Scientist: The surface this minibinder covers has a helical patch and a long loop rich in arginine, glycine and proline. It belongs to the N-terminal SAM-like domain of a Thiothrix phage integrase.

The target sequence is: MNIKSLLERSVPGAKSTLNAHLKRATQLAQAIHAHYPCKTPYQWQAKHLRWYLETQTSSLANATRYDYWRTCRAVADALGKWPDWEPHLRGDWNHHPTRGLGGRPPKLTNRQKKH

The 94-residue starting binder is: MAKVRVREYKGDDVIFAFVYKKDDYKVRATIYIKKNKLFMIVYDEDDPREYELTSDIIIDLIEELLEIREEVPEEEREKLNELIKALKDFLKKQ

Predicted structure:
């Protein structure tokens, strides 16, 4: 399964959001393949995504680094790995550059069931 | 029946990864302690949101987790109980 099919399963919302993730995911997949010769995302471990965030985005703007972290999350989620990988993918990049903390979190289970 | 996955990560900070799934609904959260403050990141959107968990929010969260515990199979409850205990222990330090 290629990166496009993987992300189409995991990214909710508008097609422009999916396309932005696809562009970033293509870049990270190419870099990982060149450095770790992993040909598919199913061969990835958290260390591959962390290597990318840490070394390959270090010169980019903070907003762009955050966007790559969001793409890493989308890929890891599609692979069913996000809970296991998330602690390893924290760093300078996983905070929104201008948005502060939210107020009161929503209920985790109550998304208002539709009838 | 709902499913829950809770994972604890030990290191400089205590970190819990929480996943709740029921039918087509799925939410993920990370709960962590940093500098004697408790935080939660909720991944229910493409652009996740982060919250500081004040004492009244932690109390509400514990109540919600107890409700979730009633929805899940007994074999999944041990790690959920560990998360609840960690939250209660944090409250005692406040």
């Amino acid at each position: 399964m290629n990166i496009k099919s993987l992300l189409e399963r995991s990214v909710p919302g508008a097609k422009s959001t999916l396309n932005a993730h696809l562009k970033r995911a293509t870049q990270l997949a190419q870099a990982i393949h060149a450095h770790y010769p992993c040909k598919t995302p199913y061969q990835w471990q958290a260390k591959h995504l962390r290597w990318y965030l840490e070394t390959q985005t270090s010169s980019l703007a903070n907003a762009t680094r955050y966007d790559y972290w969001r793409t890493c999350r989308a890929v890891a989620d599609a692979l069913g790995k996000w809970p296991d990988w998330e602690p390893h993918l924290r760093g300078d990049w996983n905070h929104h550059p201008t948005r502060g903390l939210g107020g009161r979190p929503p209920k985790l289970t109550n998304r208002q069931k539709k009838h | 029946m709902a499913k829950v996955r809770v994972r604890e990560y030990k290191g400089d900070d205590v970190i819990f990864a929480f996943v709740y799934k029921k039918d087509d609904y799925k939410v993920r959260a990370t709960i962590y302690i940093k500098k004697n403050k408790l935080f939660m990141i909720v991944y229910d959107e493409d652009d996740p949101r982060e919250y500081e968990l004040t004492s009244d929010i932690i109390i509400d969260l514990i109540e919600e987790l107890l409700e979730i515990r009633e929805e899940v199979p007994e074999e999944e409850r041990e790690k959920l109980n560990e998360l609840i205990k960690a939250l209660k222990d944090f409250l005692k330090k406040q």

Colleague: The binder meets that surface with its strands, a loop and a helix. All the structures and effects we discuss are a structural model's predictions, plausible but not measured.

Scientist: Each variant builds on the running best, initially the starting design. Binder Ile41, on strand 4, only grazes the target's Glu86 and Arg90. Does I41E make a better or a worse binder?

Colleague: A worse one, by prediction, with no reliable placement on the target. A new carboxylate near target Glu86 may be repelled, despite the neighbouring arginine.

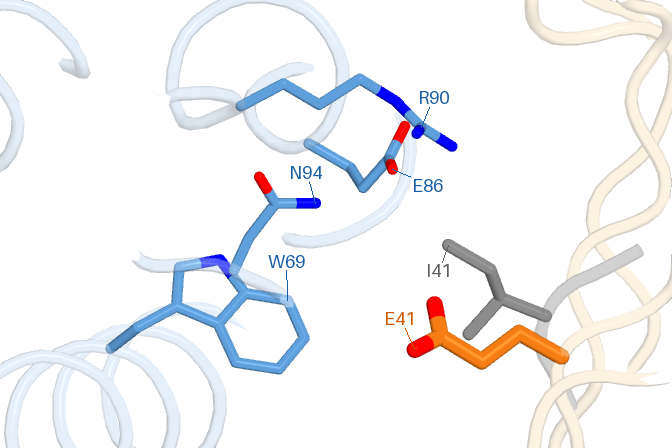
I41E near target Trp69, Glu86, Arg90 and Asn94, with the old side chain gray, the new one orange and target residues blue. Only one of the repeated predictions is pictured each time, with dashes for its possible hydrogen bonds; the text follows the consensus of the predictions, so the two can differ.

Scientist: Binder Arg5 brushes target Gly80 and Pro83, while Asp46, in the binder's loop, hydrogen-bonds to target His21 and forms salt bridges with Arg70 and Arg73. Would R5E+D46N hurt binding?

Colleague: Yes, it's predicted to hurt badly, and the binding geometry becomes uncertain. Neutral asparagine cannot keep those salt bridges, a plausible cause, though the charge reversal at position 5 may contribute.

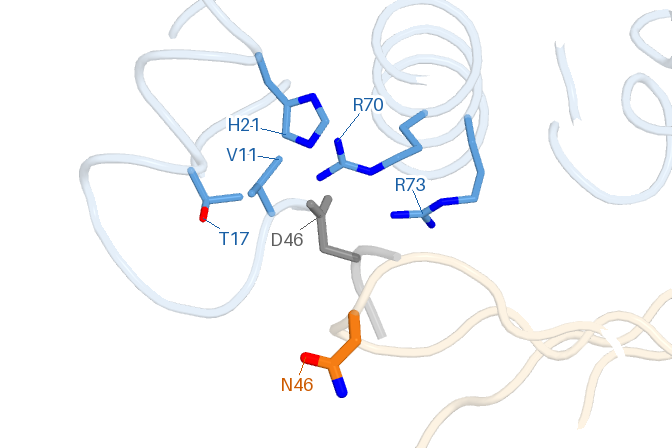
D46N, laid onto the earlier design's pose, near target His21, Arg70 and Arg73.

Scientist: Binder Asp47 bonds to target Tyr66 and Arg99, binder Arg49 rests against that same arginine, and binder Glu52 skims target Leu101 and Gly103. With D47W+R49D+E52Y, would binding get stronger?

Colleague: No, it's expected to weaken greatly, and no dependable complex emerges. Trading Asp47's salt bridge for a bulky ring may outweigh any relief of repulsion between the arginines, but the mutations aren't separated.

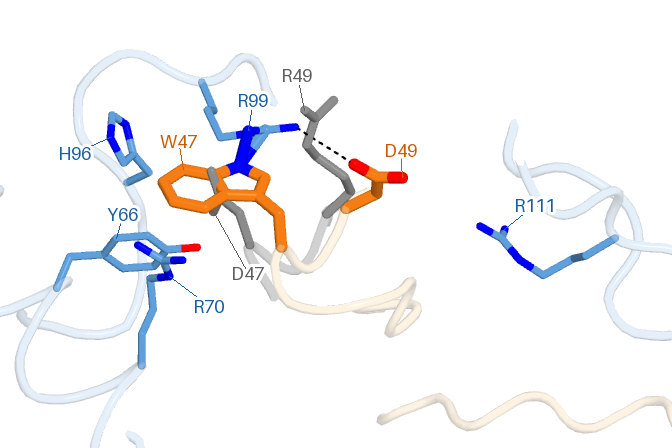
D47W and R49D near target Tyr66, Arg70, His96 and Arg99.

Scientist: Binder Thr30, on strand 3, touches target Glu86 and hydrogen-bonds to it. Does T30S strengthen or weaken the complex?

Colleague: Neither, in the prediction, so the starting design stays. Serine keeps the hydrogen bond without the packing, which suggests threonine's methyl group adds little.

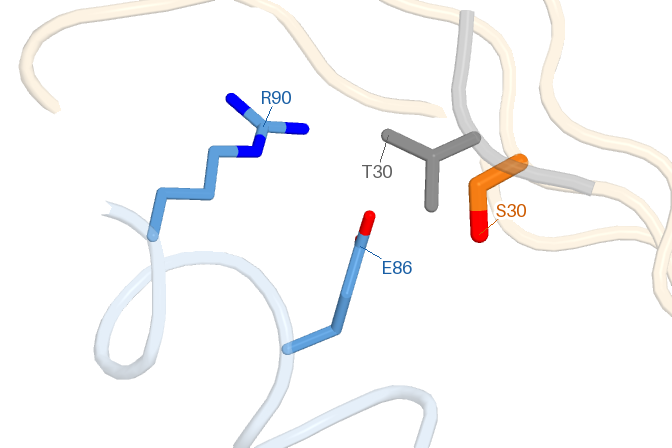
T30S beside target Glu86 and Arg90.

Scientist: Back on strand 5, binder Glu52 hardly reaches target Leu101 and Gly103. Is the binder better or worse with E52D alone?

Colleague: Worse, as modelled. Aspartate makes the same faint contacts, so they don't explain it. Elsewhere, binder Thr30 and Tyr43 lose hydrogen bonds to target Glu86 while binder Tyr32 gains one, so the cost may be indirect.

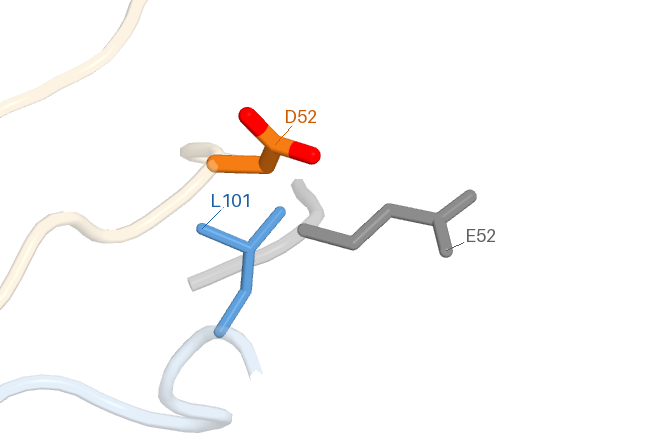
E52D beside target Leu101.

Scientist: Binder Tyr51 lies along target Gly102, Arg104, Pro105 and Pro106, and binder Leu53 grazes that Pro105. Glu64, on the binder's helix, touches target Lys107 and hydrogen-bonds to Leu108 and Thr109. Would Y51T+L53V+E64L hurt?

Colleague: Yes, severely, the model predicts, and it finds no convincing fit. Threonine probably covers less of the target loop than the ring does, and leucine's side chain cannot hydrogen-bond. Either could matter.

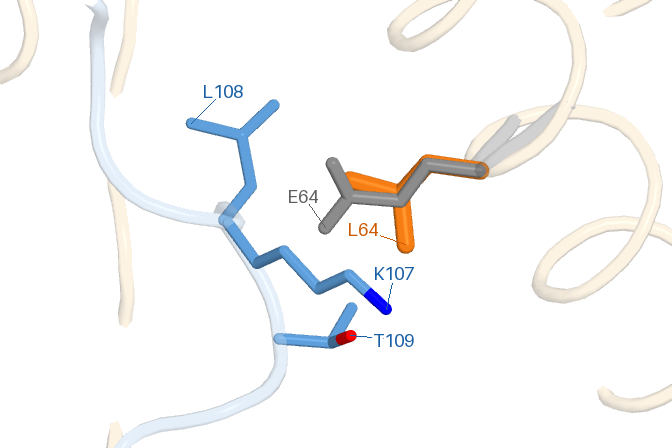
E64L, laid onto the earlier design's pose, near target Lys107, Leu108 and Thr109.

Scientist: Binder Tyr32 leans on target Arg90, and binder Ile57 on target Arg104 and Pro105. Would Y32E+I57S tighten binding?

Colleague: No, predicted binding is far weaker, with no clear docking arrangement. Both mutations remove nonpolar surface, which likely matters against proline rings and the hydrocarbon stems of arginines.

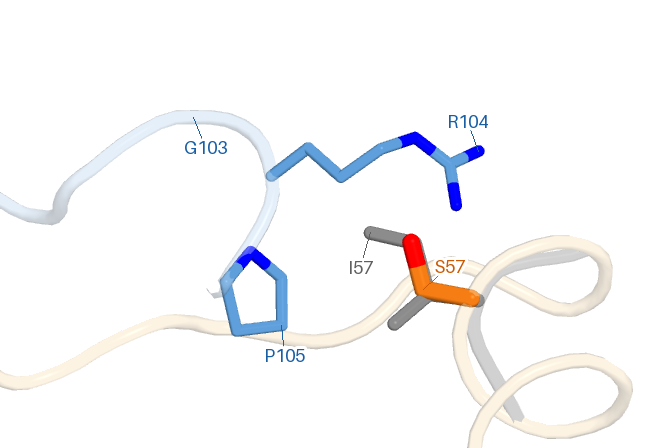
I57S, laid onto the earlier design's pose, near target Gly103, Arg104 and Pro105.

Scientist: Binder Val27, on strand 3, touches target Leu108. Does V27R strengthen or weaken the complex?

Colleague: It strengthens the modelled complex and becomes the running best. Arg27 still touches target Leu108, adds Pro106 and hydrogen-bonds to the Lys107 backbone. Its reach probably explains why a positive residue suits this positive loop: it can get to a backbone oxygen. Contacts elsewhere shift too, with binder Asp46 now bonding to the backbone of target Arg73 instead of its charge.

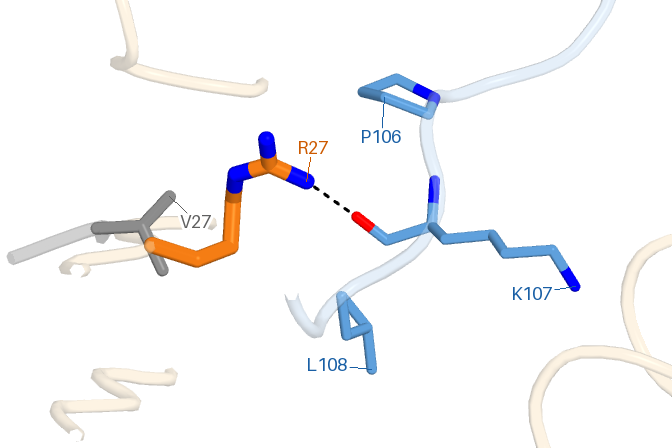
V27R beside target Pro106, Lys107 and Leu108.

Scientist: Binder Thr30 now simply rests on target Glu86, while binder Glu64 touches target Lys107 and Leu108, bonding to the latter's backbone. Does T30S+E64D give a better or a worse binder?

Colleague: Neither; it's predicted to stay comparable and isn't kept. Binder Ser30 hydrogen-bonds to target Glu86, and binder Asp64 keeps the backbone bond and pairs with target Lys107. The smaller residues apparently do similar jobs.

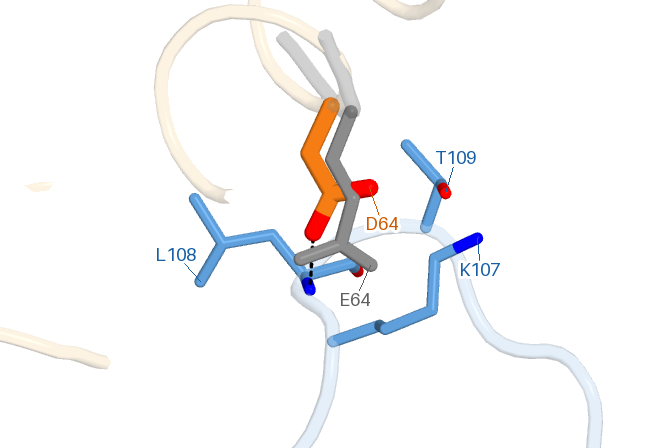
E64D beside target Lys107, Leu108 and Thr109.

Scientist: Binder Arg5 now pairs with target Asp84, binder Arg27 spans target Pro106 to Leu108, and binder Asp47 contacts target Tyr66, Arg70 and Arg99. Would R5E+R27E+D47P hurt?

Colleague: Yes, a large loss is predicted. The salt bridges to target Asp84 and Arg99 disappear, as does the hydrogen bond to Tyr66, and binder Glu27 leaves the target loop. Binder Pro47 retains only packing. Any of these losses could contribute.

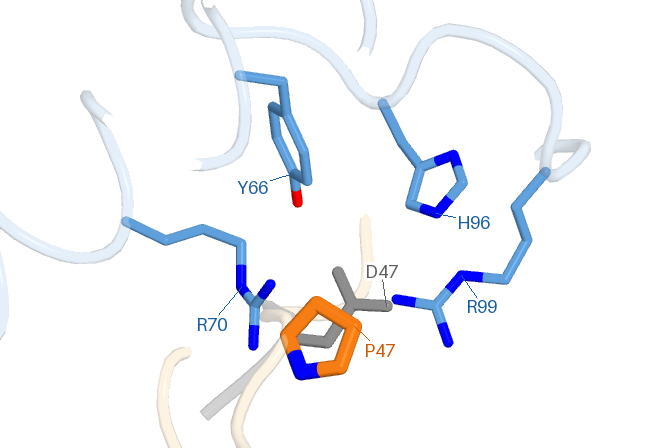
D47P near target Tyr66, Arg70, His96 and Arg99.

Scientist: Binder Tyr9 bonds to target Pro83 and Asp84 and touches Pro87. Binder Tyr51 lines the target loop from Gly102 to Pro106, and binder Asp56 pairs with target Arg104. Would Y9L+Y51G+D56Q bind more strongly?

Colleague: No, much more weakly, by prediction. Binder Leu9 rests on target Pro83, but binder Gly51 scarcely meets the loop and Gln56 has no lasting partner. Losing rings, hydrogen bonds and a salt bridge together probably accounts for it.

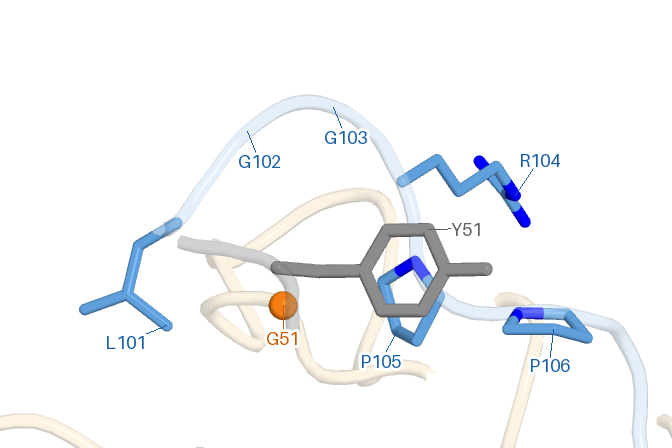
Y51G beside the target loop from Leu101 to Pro106.

Scientist: Binder Tyr32 touches and hydrogen-bonds to target Arg90, and binder Glu64 holds the backbone of target Leu108. Does Y32D+E64W strengthen or weaken the complex?

Colleague: It weakens it sharply in the model, leaving the binder's position unresolved. Tryptophan cannot accept a backbone hydrogen bond as a carboxylate does, and aspartate lacks tyrosine's broad face, so both are suspects.

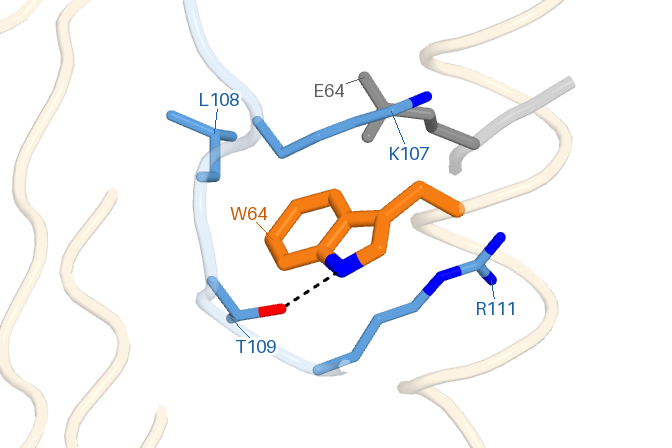
E64W near target Lys107, Leu108, Thr109 and Arg111.

Scientist: Binder Asp46 contacts target Thr17, His21, Arg70 and Arg73, and binder Tyr51 still covers target Gly102 and Arg104 to Pro106. Is D46Y+Y51W better or worse?

Colleague: Far worse, as computed, with no trustworthy bound structure. Both replacements are larger and may crowd their sites, and the first also removes the charge that pairs with target Arg70.

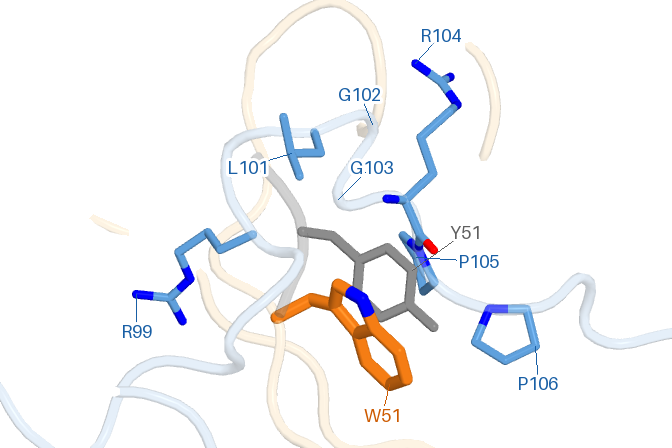
Y51W near target Gly102, Arg104, Pro105 and Pro106.

Scientist: Binder Ala17, on strand 2, touches target Pro83. Binder Tyr25, on strand 3, lies against target Leu108, Thr109 and Asn110 and bonds to the Leu108 backbone. Would A17Y+Y25F hurt?

Colleague: No, it's actually predicted to help, and both mutations join the running best. Binder Tyr17 reaches target Trp82 as well as Pro83, while binder Phe25 keeps the packing without the hydrogen bond. Binder Thr30 also regains its bond to target Glu86. Added aromatic contact may be the benefit, though neither mutation is tried alone.

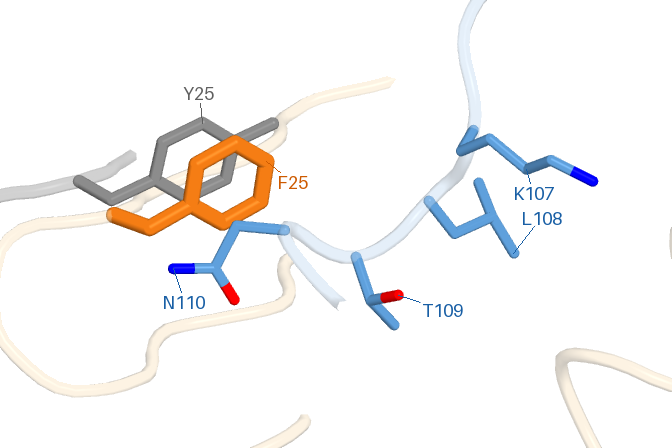
Y25F beside target Leu108, Thr109 and Asn110.

Scientist: Binder Asp46 still bonds to target His21, Arg70 and Arg73. If the binder carried just D46Y, would binding get stronger?

Colleague: No, it's expected to weaken greatly. Tyr46 keeps only the backbone hydrogen bond with target Arg73, losing His21 and the Arg70 salt bridge. Since this mutation stands alone, it's good evidence that the site prefers a small acid.

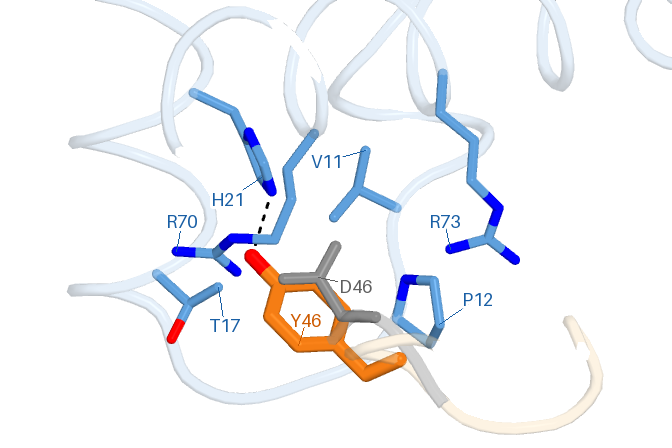
D46Y near target Thr17, His21, Arg70 and Arg73.

Scientist: Binder Phe25 covers target Leu108 to Asn110. Binder Tyr43 sits against target Arg73 and Trp82 and bonds to Glu86, and binder Asp60 pairs with target Arg104. Does F25M+Y43D+D60R strengthen or weaken the complex?

Colleague: It weakens it greatly, the model says. Binder Met25 loses target Leu108, and binder Arg60 faces the like charge of target Arg104. Binder Asp43 gains a salt bridge to target Arg73 and a hydrogen bond to Trp82, apparently too little to offset the repulsion and lost packing.

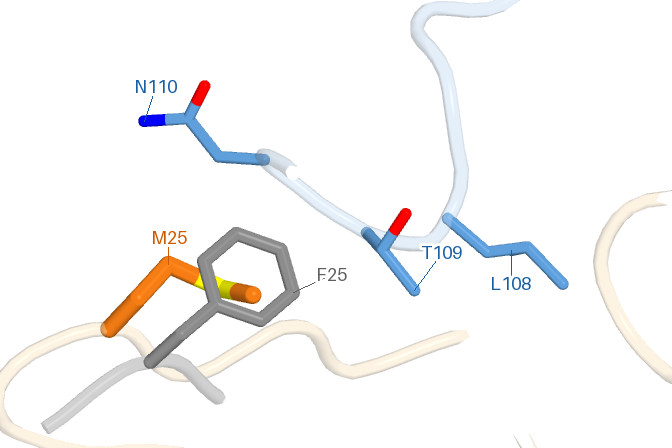
F25M beside target Leu108, Thr109 and Asn110.

Scientist: Binder Tyr9 now touches target Pro87 and His88. Binder Arg28 pairs with target Asp77 but sits near Arg73, and binder Glu64 contacts target Lys107 and Leu108. Does Y9H+R28E+E64D make a better or a worse binder?

Colleague: A better one, by prediction, and it becomes the running best. Binder His9 keeps target Pro87, and binder Asp64 keeps target Leu108 and its backbone bond. Binder Glu28 escapes repulsion from target Arg73, only to face the negative Asp77. The contacts don't explain the gain, though extra negative charge may suit this arginine-rich surface.

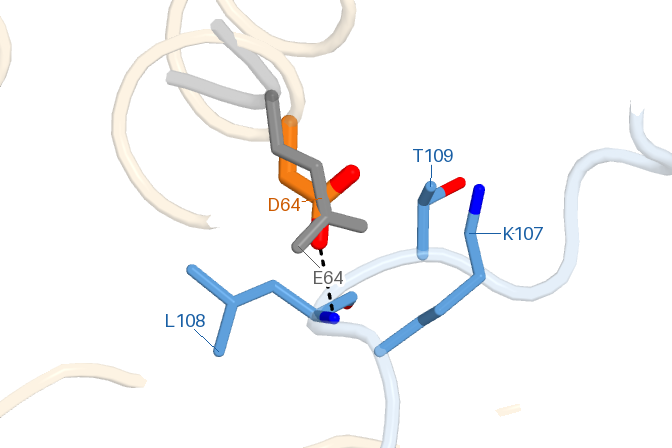
E64D near target Lys107, Leu108 and Thr109.

Scientist: Binder Arg7 forms a salt bridge with target Asp84, and binder Arg49 lies against target Arg99. Would R7E+R49E hurt?

Colleague: Yes, it's predicted to hurt a great deal. Binder Glu49 gains a salt bridge to target Arg99, but binder Glu7 now confronts target Asp84. The broken pair may matter more than the new one, or Arg49's packing may be useful. Adding negative charge isn't enough in itself.

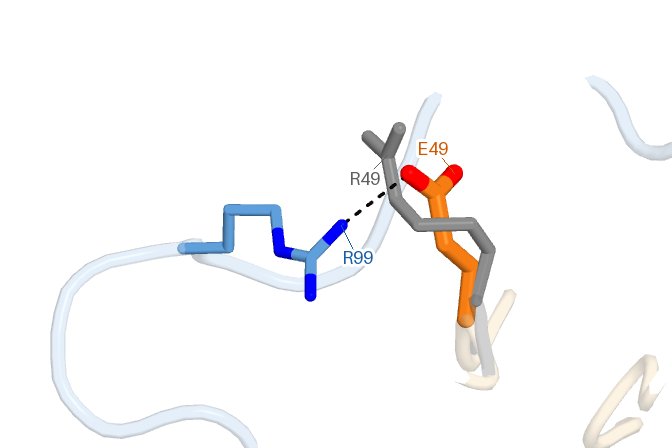
R49E beside target Arg99.

Scientist: Binder Tyr17 now touches only target Pro83, binder Arg27 holds target Pro106 to Leu108, and binder Arg49 still meets target Arg99. Would Y17A+R27I+R49E strengthen binding?

Colleague: No, computed binding falls steeply. Binder Ala17 still touches target Pro83, but binder Ile27 keeps only target Leu108, and binder Glu49 finds no stable partner. Losing arginine's reach at position 27 fits the earlier V27R result, though the other mutations may share the blame.

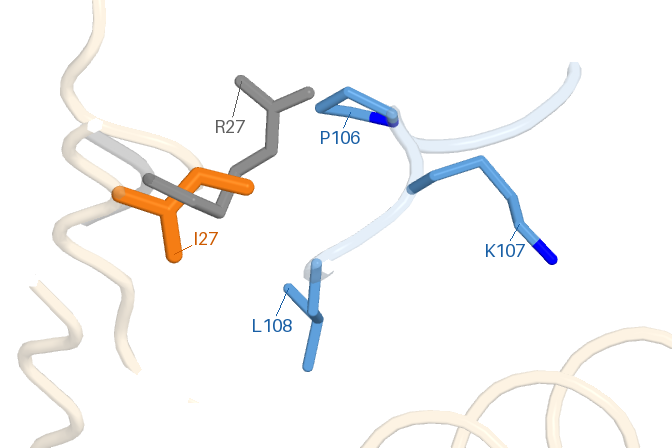
R27I beside target Pro106, Lys107 and Leu108.

Scientist: Which design is best overall?

Colleague: The one carrying Y9H+A17Y+Y25F+V27R+R28E+E64D. It's predicted to bind far better than the start, with a confidently modelled interface.

Its sequence is: MAKVRVREHKGDDVIFYFVYKKDDFKREATIYIKKNKLFMIVYDEDDPREYELTSDIIIDLIEDLLEIREEVPEEEREKLNELIKALKDFLKKQ

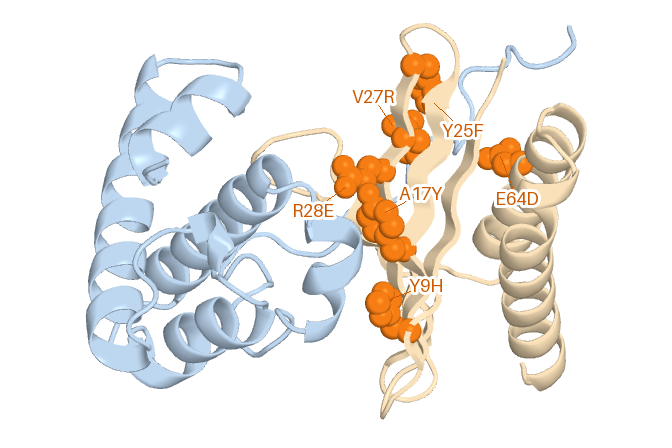
The whole final complex, with the target pale blue, the binder pale orange and side chains that differ from the start as orange spheres.

Scientist: So what does this target want from a binder?

Colleague: Along the target's long loop, the predictions favor packing combined with backbone hydrogen bonds. The clearest case is arginine at binder position 27, reaching target Pro106 to Leu108. The best design also covers that loop with binder Phe25, Tyr51 and Ile57, offers acids at 56 and 60 to target Arg104, and holds the Leu108 backbone with an acid at 64. Support for those choices comes from combined mutations, so it's less certain.

On the helical patch, they favor aspartate at binder position 46, facing target His21 and Arg70. More tentatively, they favor tyrosines at binder positions 17, 32 and 43, binder Arg7 opposite target Asp84, and binder Asp47 between target Tyr66 and Arg99. Threonine or serine serves at position 30.

They argue against tyrosine at binder position 46, glutamate at 41 and aspartate at 52, each costly alone. Combinations that replace binder Tyr51, put a nonpolar residue at 64, or turn binder Arg5, Arg7 or Arg49 into acids also fare badly in the model, so a charge is best chosen for its local partners and with the existing packing in mind.